The target is the transcriptional repressor SdpR.

Target sequence: MNDVFKALSDPTRRKILELLKQREMSAGEIASYFQISKPSISHHLAILKSCELVIDQREGQSIIYRLNMTVFQEAVKWIFDFCRKEEASHESEDAAFDSDVGPSDPTLR

Starting minibinder sequence: PSKEERVASAIRRLRRVAKSYARRAKNSDDEDEAEELAEIAEELANFAEYLKLFPDELAEVLDELE

Computed backbone of the complex, before any changes:
Amino acid sequence: MNDVFKALSDPTRRKILELLKQREMSAGEIASYFQISKPSISHHLAILKSCELVIDQREGQSIIYRLNMTVFQEAVKWIFDFCRKEEASHESEDAAFDSDVGPSDPTLR
Amino acid sequence: PSKEERVASAIRRLRRVAKSYARRAKNSDDEDEAEELAEIAEELANFAEYLKLFPDELAEVLDELE
């Protein structure tokens, strides 16, 4: 699985990116939206930076974070290419091994 | 099809694949395989929900995949 998707598996990190979509922010500004410590927010930002989902930039005495939309969109492309391959394989594999019993599946029976 | 319909369809497709992985995890007799499949299913489902927040960006990507 792509490192970007693992970074997005955490709801705090997903919310951080939602904020940064709207505008760039410092770690302190980001932390003001959460009820967790600023070091915890800095830890999440480090993870996002390590996979390049966010870019930090020094502006005066502050470090400002912004969303790297290019990396985000590359991850989206990767996932839909993965899904296309899986749908092609899924139909053949599931037919061979799927033993569907009972009426609990809303798509079958 | 409208931009909204294409986005919704793409998200449904991603959720369908996630559901397929979840089902495979449930049916697997191999504990290591089941854990791996379940992780993939969870990651795909989380991403599908997250993409609802980025409809314009998703639409832009879908245009490029054509």

Every structure and every change in binding described here is a prediction, and none has been measured.

## Design 1: position 50

Replacing the binder's tyrosine 50 with phenylalanine places predicted binding far above that of the starting design. The tyrosine, on helix 2, lies against target Leu8, Arg14 and Phe72 and hydrogen-bonds to the Arg14 backbone. Phenylalanine gives up that bond but keeps those neighbours and adds target Leu17, which binder Phe54 now reaches too. This largely hydrophobic pocket probably charges more for burying a hydroxyl than the hydrogen bond repays. Phe50 is carried forward.

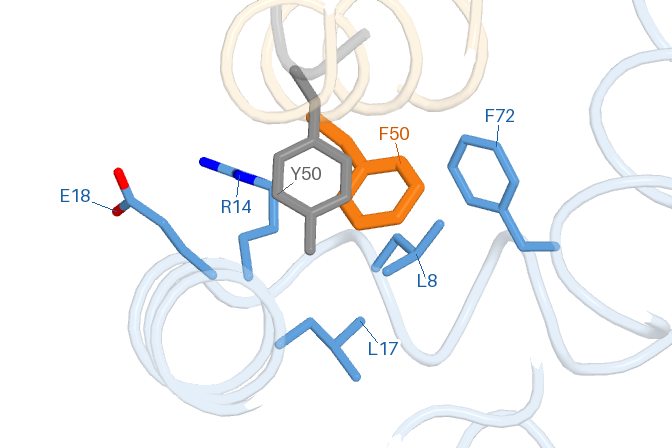
Tyrosine 50 to phenylalanine beside target Leu8, Arg14, Leu17 and Phe72, with the old side chain gray, the new one orange and target residues blue. The close-ups each come from a single predicted structure, whose polar contacts are dashed; only those that persist from model to model count as bonds in the text.

## Design 2: position 20

With serine 20 changed to leucine, predicted affinity falls. On helix 1, leucine turns a glancing contact with target His90 into real packing, but binder Leu53 loses target Arg14 and binder Phe54 loses target Glu18. Those losses may outweigh the gain, and the serine stays.

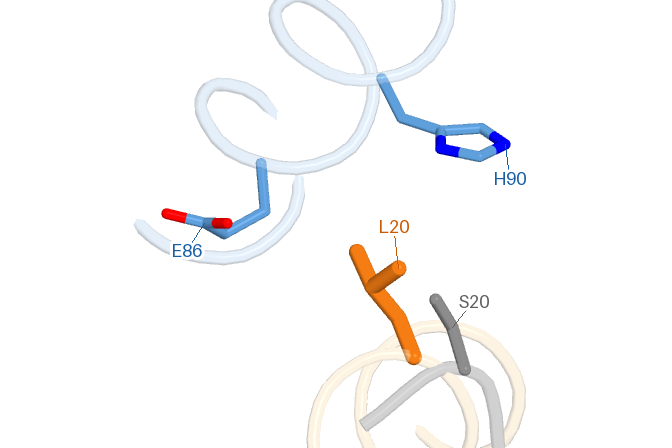
Serine 20 to leucine, with target Glu86 and His90.

## Design 3: position 14

The computed affinity for leucine 14 to phenylalanine trails the best design so far by a wide margin. Leucine, on helix 1, rests against target Phe80, and the ring extends to Ile79 and Cys83 as well. However, binder Leu51 loses Phe80 and binder Phe47 loses target Ala75, suggesting that the extra bulk disturbs the seating of helix 2.

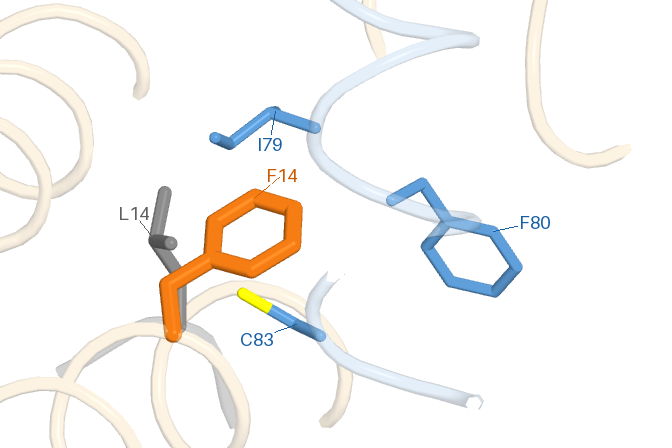
Leucine 14 to phenylalanine, with target Ile79, Phe80 and Cys83.

## Design 4: positions 13 and 64

Arginine 13 to isoleucine with glutamate 64 to proline: predicted binding is sharply down. The salt bridges from binder Arg13 to target Glu87 and from binder Glu64 to target Lys77 disappear, and binder Leu44 leaves target Ile79 and Phe82. Proline may also distort the end of helix 3, though this design cannot separate the two replacements.

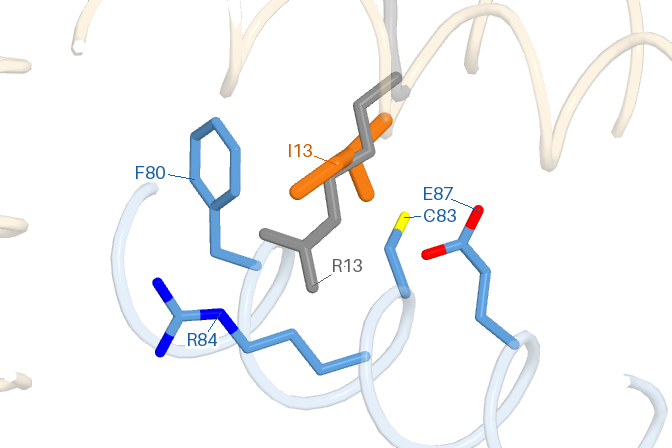
Arginine 13 to isoleucine, with target Cys83, Arg84 and Glu87.

## Design 5: position 54

Were phenylalanine 54 changed to tryptophan, the expected result would be a loss of binding. From the loop after helix 2, either ring meets target Leu17, Glu18, Lys21, Leu67 and Phe72. The larger indole finds no new partner and seems to displace the adjoining helix, since binder Asn46, Phe47 and Phe50 lose target Ser9, Ala75 and Leu8, respectively.

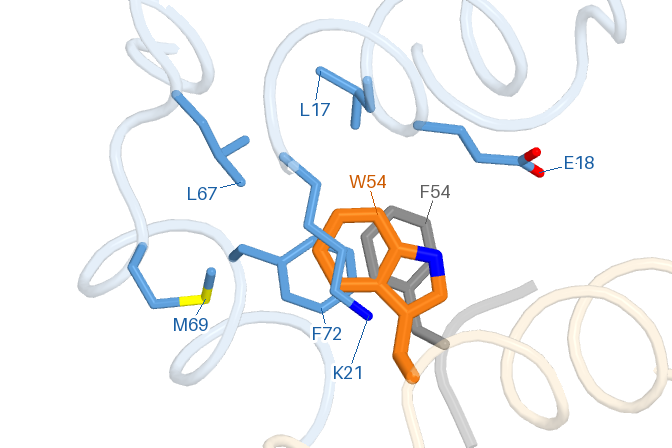
Phenylalanine 54 to tryptophan, with target Leu17, Glu18, Lys21, Leu67 and Phe72.

## Design 6: positions 53, 54 and 58

Modelling leucine 53 to asparagine, phenylalanine 54 to glutamine and leucine 58 to arginine puts binding far below the best design so far. Binder Gln54 hydrogen-bonds to target Glu18 and Lys21, but the ring's hydrophobic contacts are gone. Binder Asn53 and Arg58 find no lasting partner, and the binder shifts on the target. Polar groups appear to be poor substitutes for this nonpolar patch as a whole.

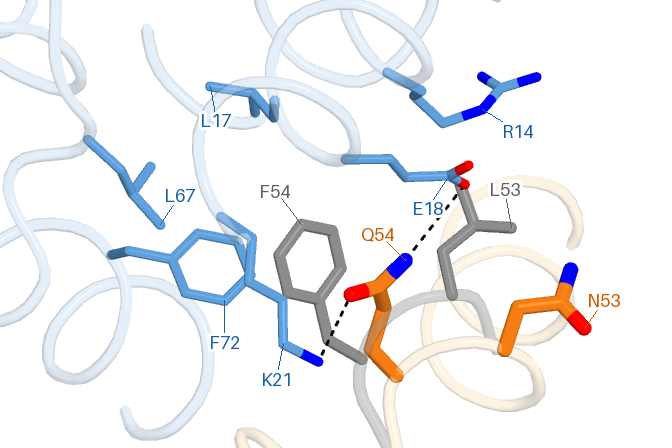
Phenylalanine 54 to glutamine and leucine 53 to asparagine, with target Arg14, Glu18, Lys21 and Phe72.

## Design 7: position 49

With glutamate 49 changed to glutamine, modelled affinity drops. The glutamate, on helix 2, only grazes target Arg14, and glutamine makes no persistent contact. Binder Leu53 also loses its hold on that arginine. A negative charge near Arg14 may help even without a salt bridge.

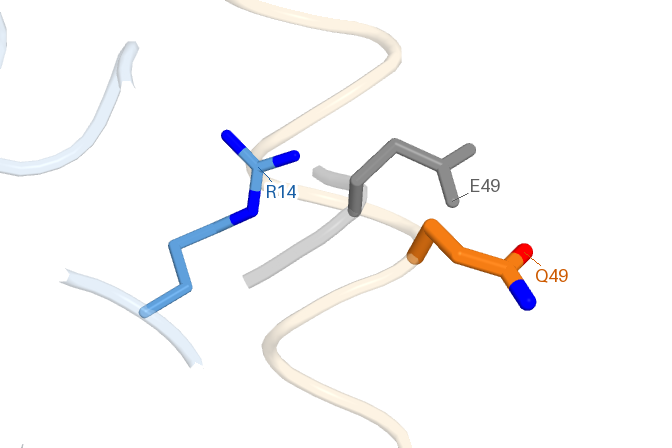
Glutamate 49 to glutamine, with target Arg14.

## Design 8: positions 23, 24 and 46

The affinity predicted for arginine 23 to methionine, arginine 24 to threonine and asparagine 46 to tryptophan falls far short of the best design so far. Binder Arg23 touches target Phe97, while binder Arg24 pairs with target Glu86 and leans on His90; their replacements do none of this. Tryptophan spreads from target Ser9 to Leu8 and Arg14, but the binder moves and its Phe50 loses Leu8. Crowding and lost charge could both contribute.

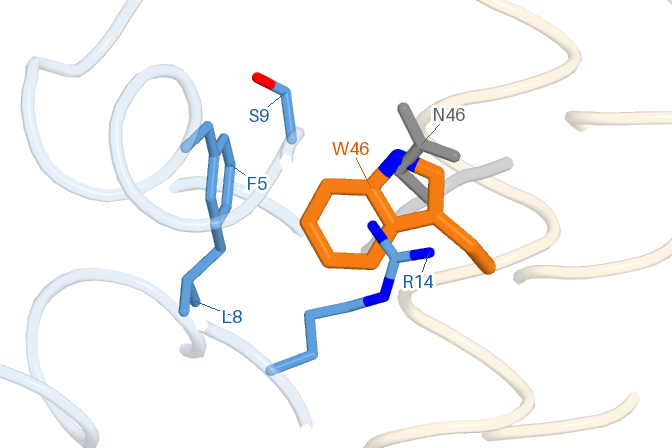
Asparagine 46 to tryptophan, with target Phe5, Leu8, Ser9 and Arg14.

## Design 9: positions 23, 44 and 65

Arginine 23 to isoleucine, leucine 44 to valine and leucine 65 to tyrosine: computed binding is about flat. On helix 3, tyrosine keeps target Lys77, reaches Arg84 and hydrogen-bonds to Asp81. Meanwhile the shorter valine holds target Ile79 but loses Phe82, and isoleucine gives up target Phe97. Gains and losses may cancel, and none of the three is kept.

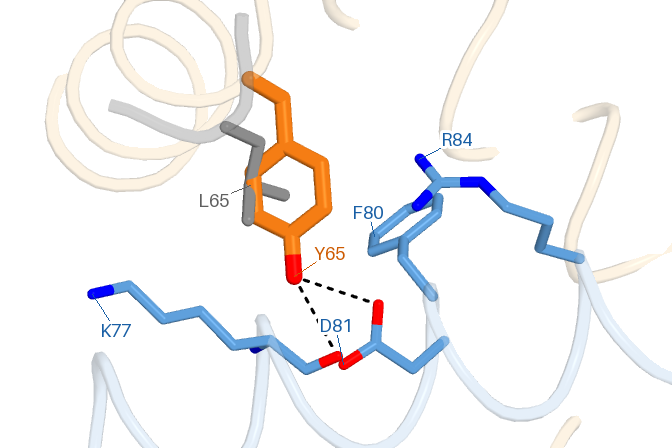
Leucine 65 to tyrosine, with target Lys77, Asp81 and Arg84.

## Design 10: positions 27 and 66

Were the binder to take on asparagine 27 to glutamate and glutamate 66 to glutamine, the predicted result would be improved binding. Neither position, one on helix 1 and one at the C-terminus, engages the target consistently before or after. Binder Ile40 gains target Phe82, but the contacts do not really explain the improvement. Both replacements are carried forward.

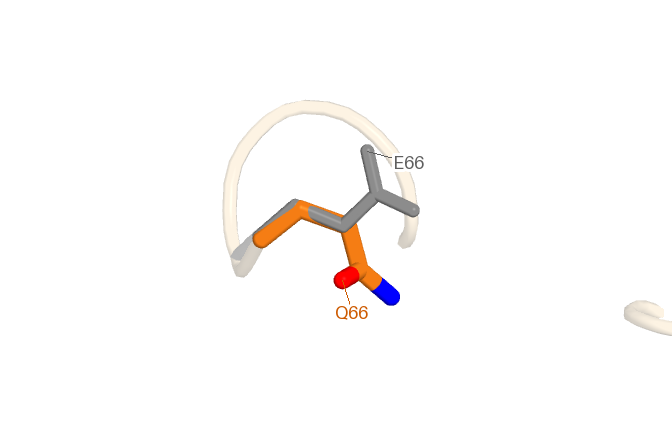
Glutamate 66 to glutamine, with no target residue near enough to show.

## Design 11: positions 21, 54 and 64

Tyrosine 21 to histidine, phenylalanine 54 to methionine and glutamate 64 to methionine together place predicted binding above the best design so far. Histidine stays against target Phe82 and Glu86, without the hydrogen bond to Glu86. Binder Met54 keeps target Lys21 and Phe72 but releases Leu17, Glu18 and Leu67. Binder Met64 trades the salt bridge with target Lys77 for packing against Gln73. Flexible methionines may fit with less strain, but the thinner contacts give no clear explanation, and no single replacement can be credited. All three are carried forward.

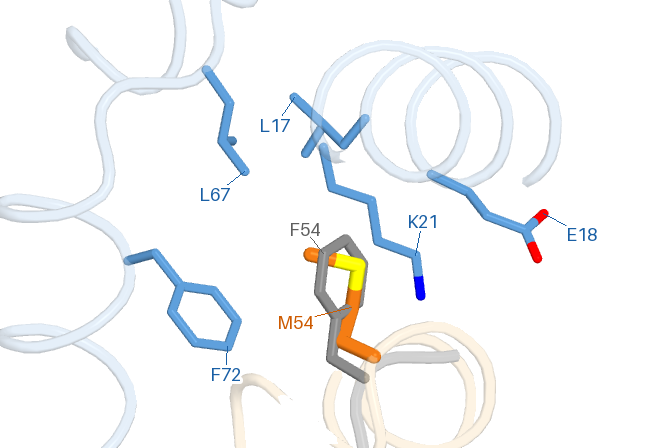
Phenylalanine 54 to methionine, with target Leu17, Glu18, Lys21, Leu67 and Phe72.

## Design 12: position 16

With arginine 16 changed to histidine, expected affinity holds roughly steady. This helix 1 arginine has no stable partner in the best design so far, and histidine merely brushes target Asp94. Little seems to be at stake, and the arginine stays.

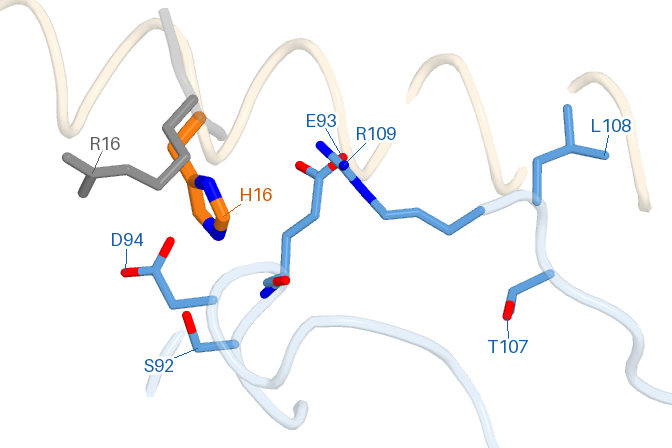
Arginine 16 to histidine, with target Ser92, Glu93 and Asp94.

## Design 13: positions 47, 50 and 58

The affinity computed for phenylalanine 47 to tyrosine, phenylalanine 50 to tyrosine and leucine 58 to alanine lags far behind the best design so far. The binder can no longer be placed reliably, so its new contacts are unknown. Beforehand, its Phe47 sits among target Phe5, Leu8, Ala75, Val76 and Ile79, where a hydroxyl is probably unwelcome. Tyr50 undoes the first design's replacement, and alanine shortens a side chain bordering target Phe72, Val76 and Phe80. Any of these could contribute.

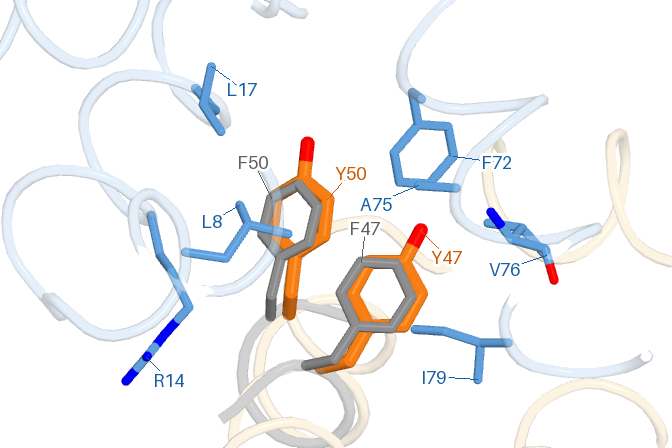
Phenylalanines 47 and 50 to tyrosine, with target Leu8, Arg14, Phe72, Val76 and Ile79.

## Design 14: position 53

Leucine 53 to arginine: predicted binding is down. At the end of helix 2, arginine keeps the backbone hydrogen bond to target Lys21 and forms a salt bridge with Glu18, but loses leucine's packing against target Arg14. The ion pair apparently does not make up for that, perhaps because it brings a positive charge near Arg14.

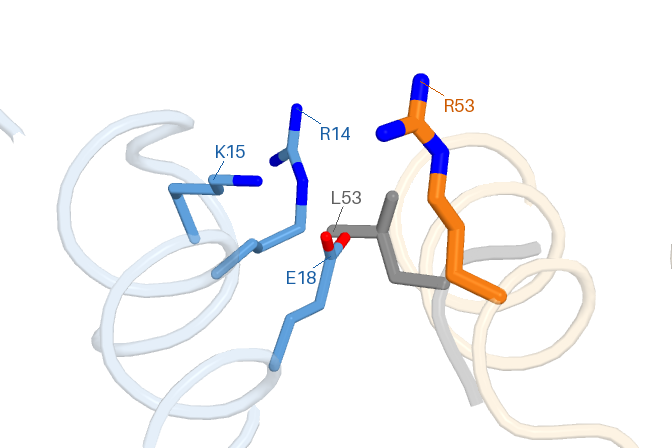
Leucine 53 to arginine, with target Arg14, Lys15 and Glu18.

## Design 15: position 24

Were arginine 24 changed to valine, binding would be expected to stay about the same. The salt bridge from helix 1 to target Glu86 goes, and valine puts nothing in its place. That pair probably contributes little, as is common for ion pairs competing with water. Valine is not adopted.

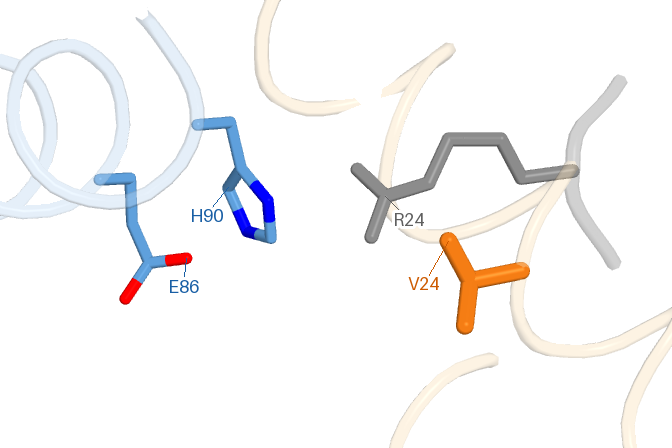
Arginine 24 to valine, with target Glu86 and His90.

## Design 16: positions 10 and 57

Modelling alanine 10 to glutamate with glutamate 57 to leucine puts binding far below the best design so far. Binder Glu10 gains a salt bridge to target Arg84 but sets a charge against Phe80. On helix 3, leucine retains target Met69 and Phe72 and touches Lys21, but cannot form the glutamate's salt bridge with it. Helix 2 also loses contacts with target Arg14, Ala75 and Phe82. Either replacement, or both, could be responsible.

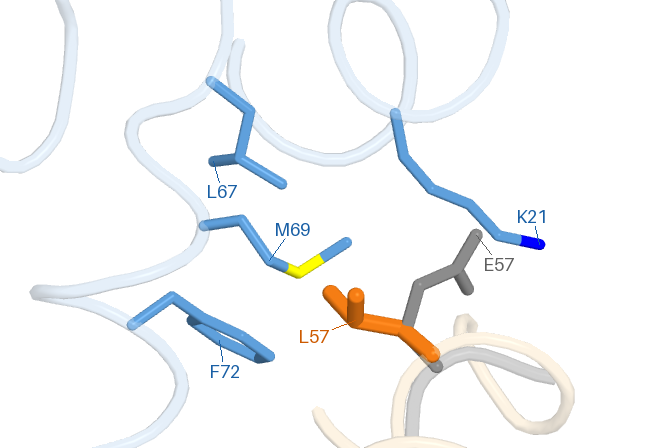
Glutamate 57 to leucine, with target Lys21, Met69 and Phe72.

## Design 17: position 13

With arginine 13 to isoleucine introduced alone, predicted affinity is essentially unchanged. The salt bridge to target Glu87 is lost, but so is a close approach to the positive target Arg84, and binder Leu14 gains target Cys83. These effects may balance, and the arginine stays. The result points toward proline as the trouble in design 4, although the binder has changed since then.

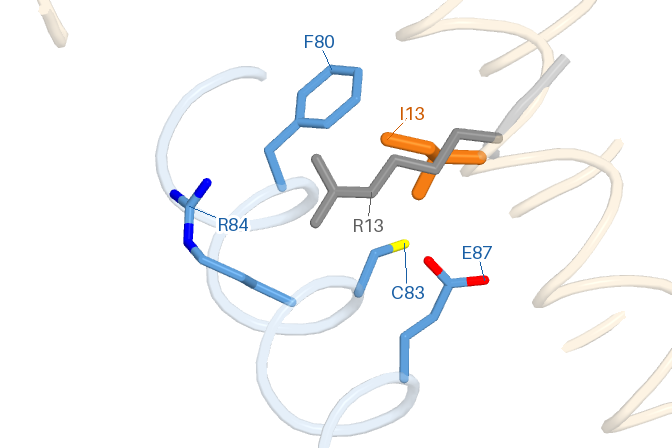
Arginine 13 to isoleucine, with target Phe80, Cys83, Arg84 and Glu87.

## What the predictions favor

The best overall is design 11, predicted to bind far better than the start. It carries His21, Glu27, Phe50, Met54, Met64 and Gln66.

Final sequence: PSKEERVASAIRRLRRVAKSHARRAKESDDEDEAEELAEIAEELANFAEFLKLMPDELAEVLDMLQ

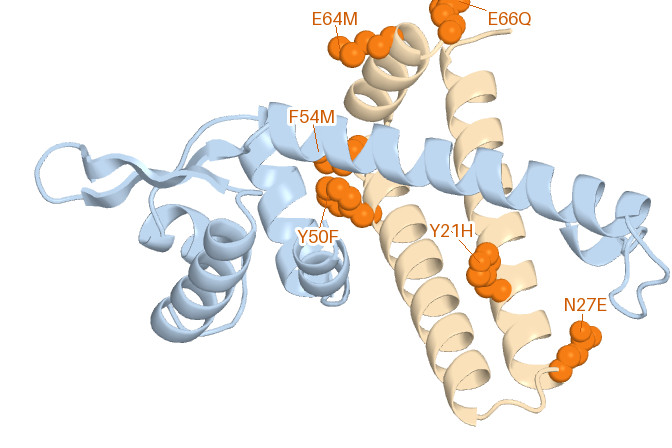
The final complex, with the target pale blue, the binder pale orange and side chains that differ from the start as orange spheres.

The predictions favor a closely fitted hydrophobic face centred on binder helix 2. Its Phe47 and Phe50 cover the target surface around Leu8, Leu17, Phe72, Val76 and Ile79, and phenylalanine over tyrosine at 50 is the clearest single gain. Binder Ala10, Leu14 and Leu51 surround target Phe80, while binder Leu44 meets Ile79 and Phe82 of the target. Near target Glu18 and Lys21, the favored binder has leucine at 53, a nonpolar residue such as methionine or phenylalanine at 54, and glutamate at 57, though the last is never tested alone. Glutamate is also preferred to glutamine at 49.

The predictions disfavor extra bulk at binder positions 14, 20 and 54 and, on evidence from combined replacements only, a polar patch at 53, 54 and 58 or proline in helix 3. The salt bridges from binder Arg13 and Arg24 each appear dispensable, and a new contact tends not to pay when it comes with poorer packing along helix 2.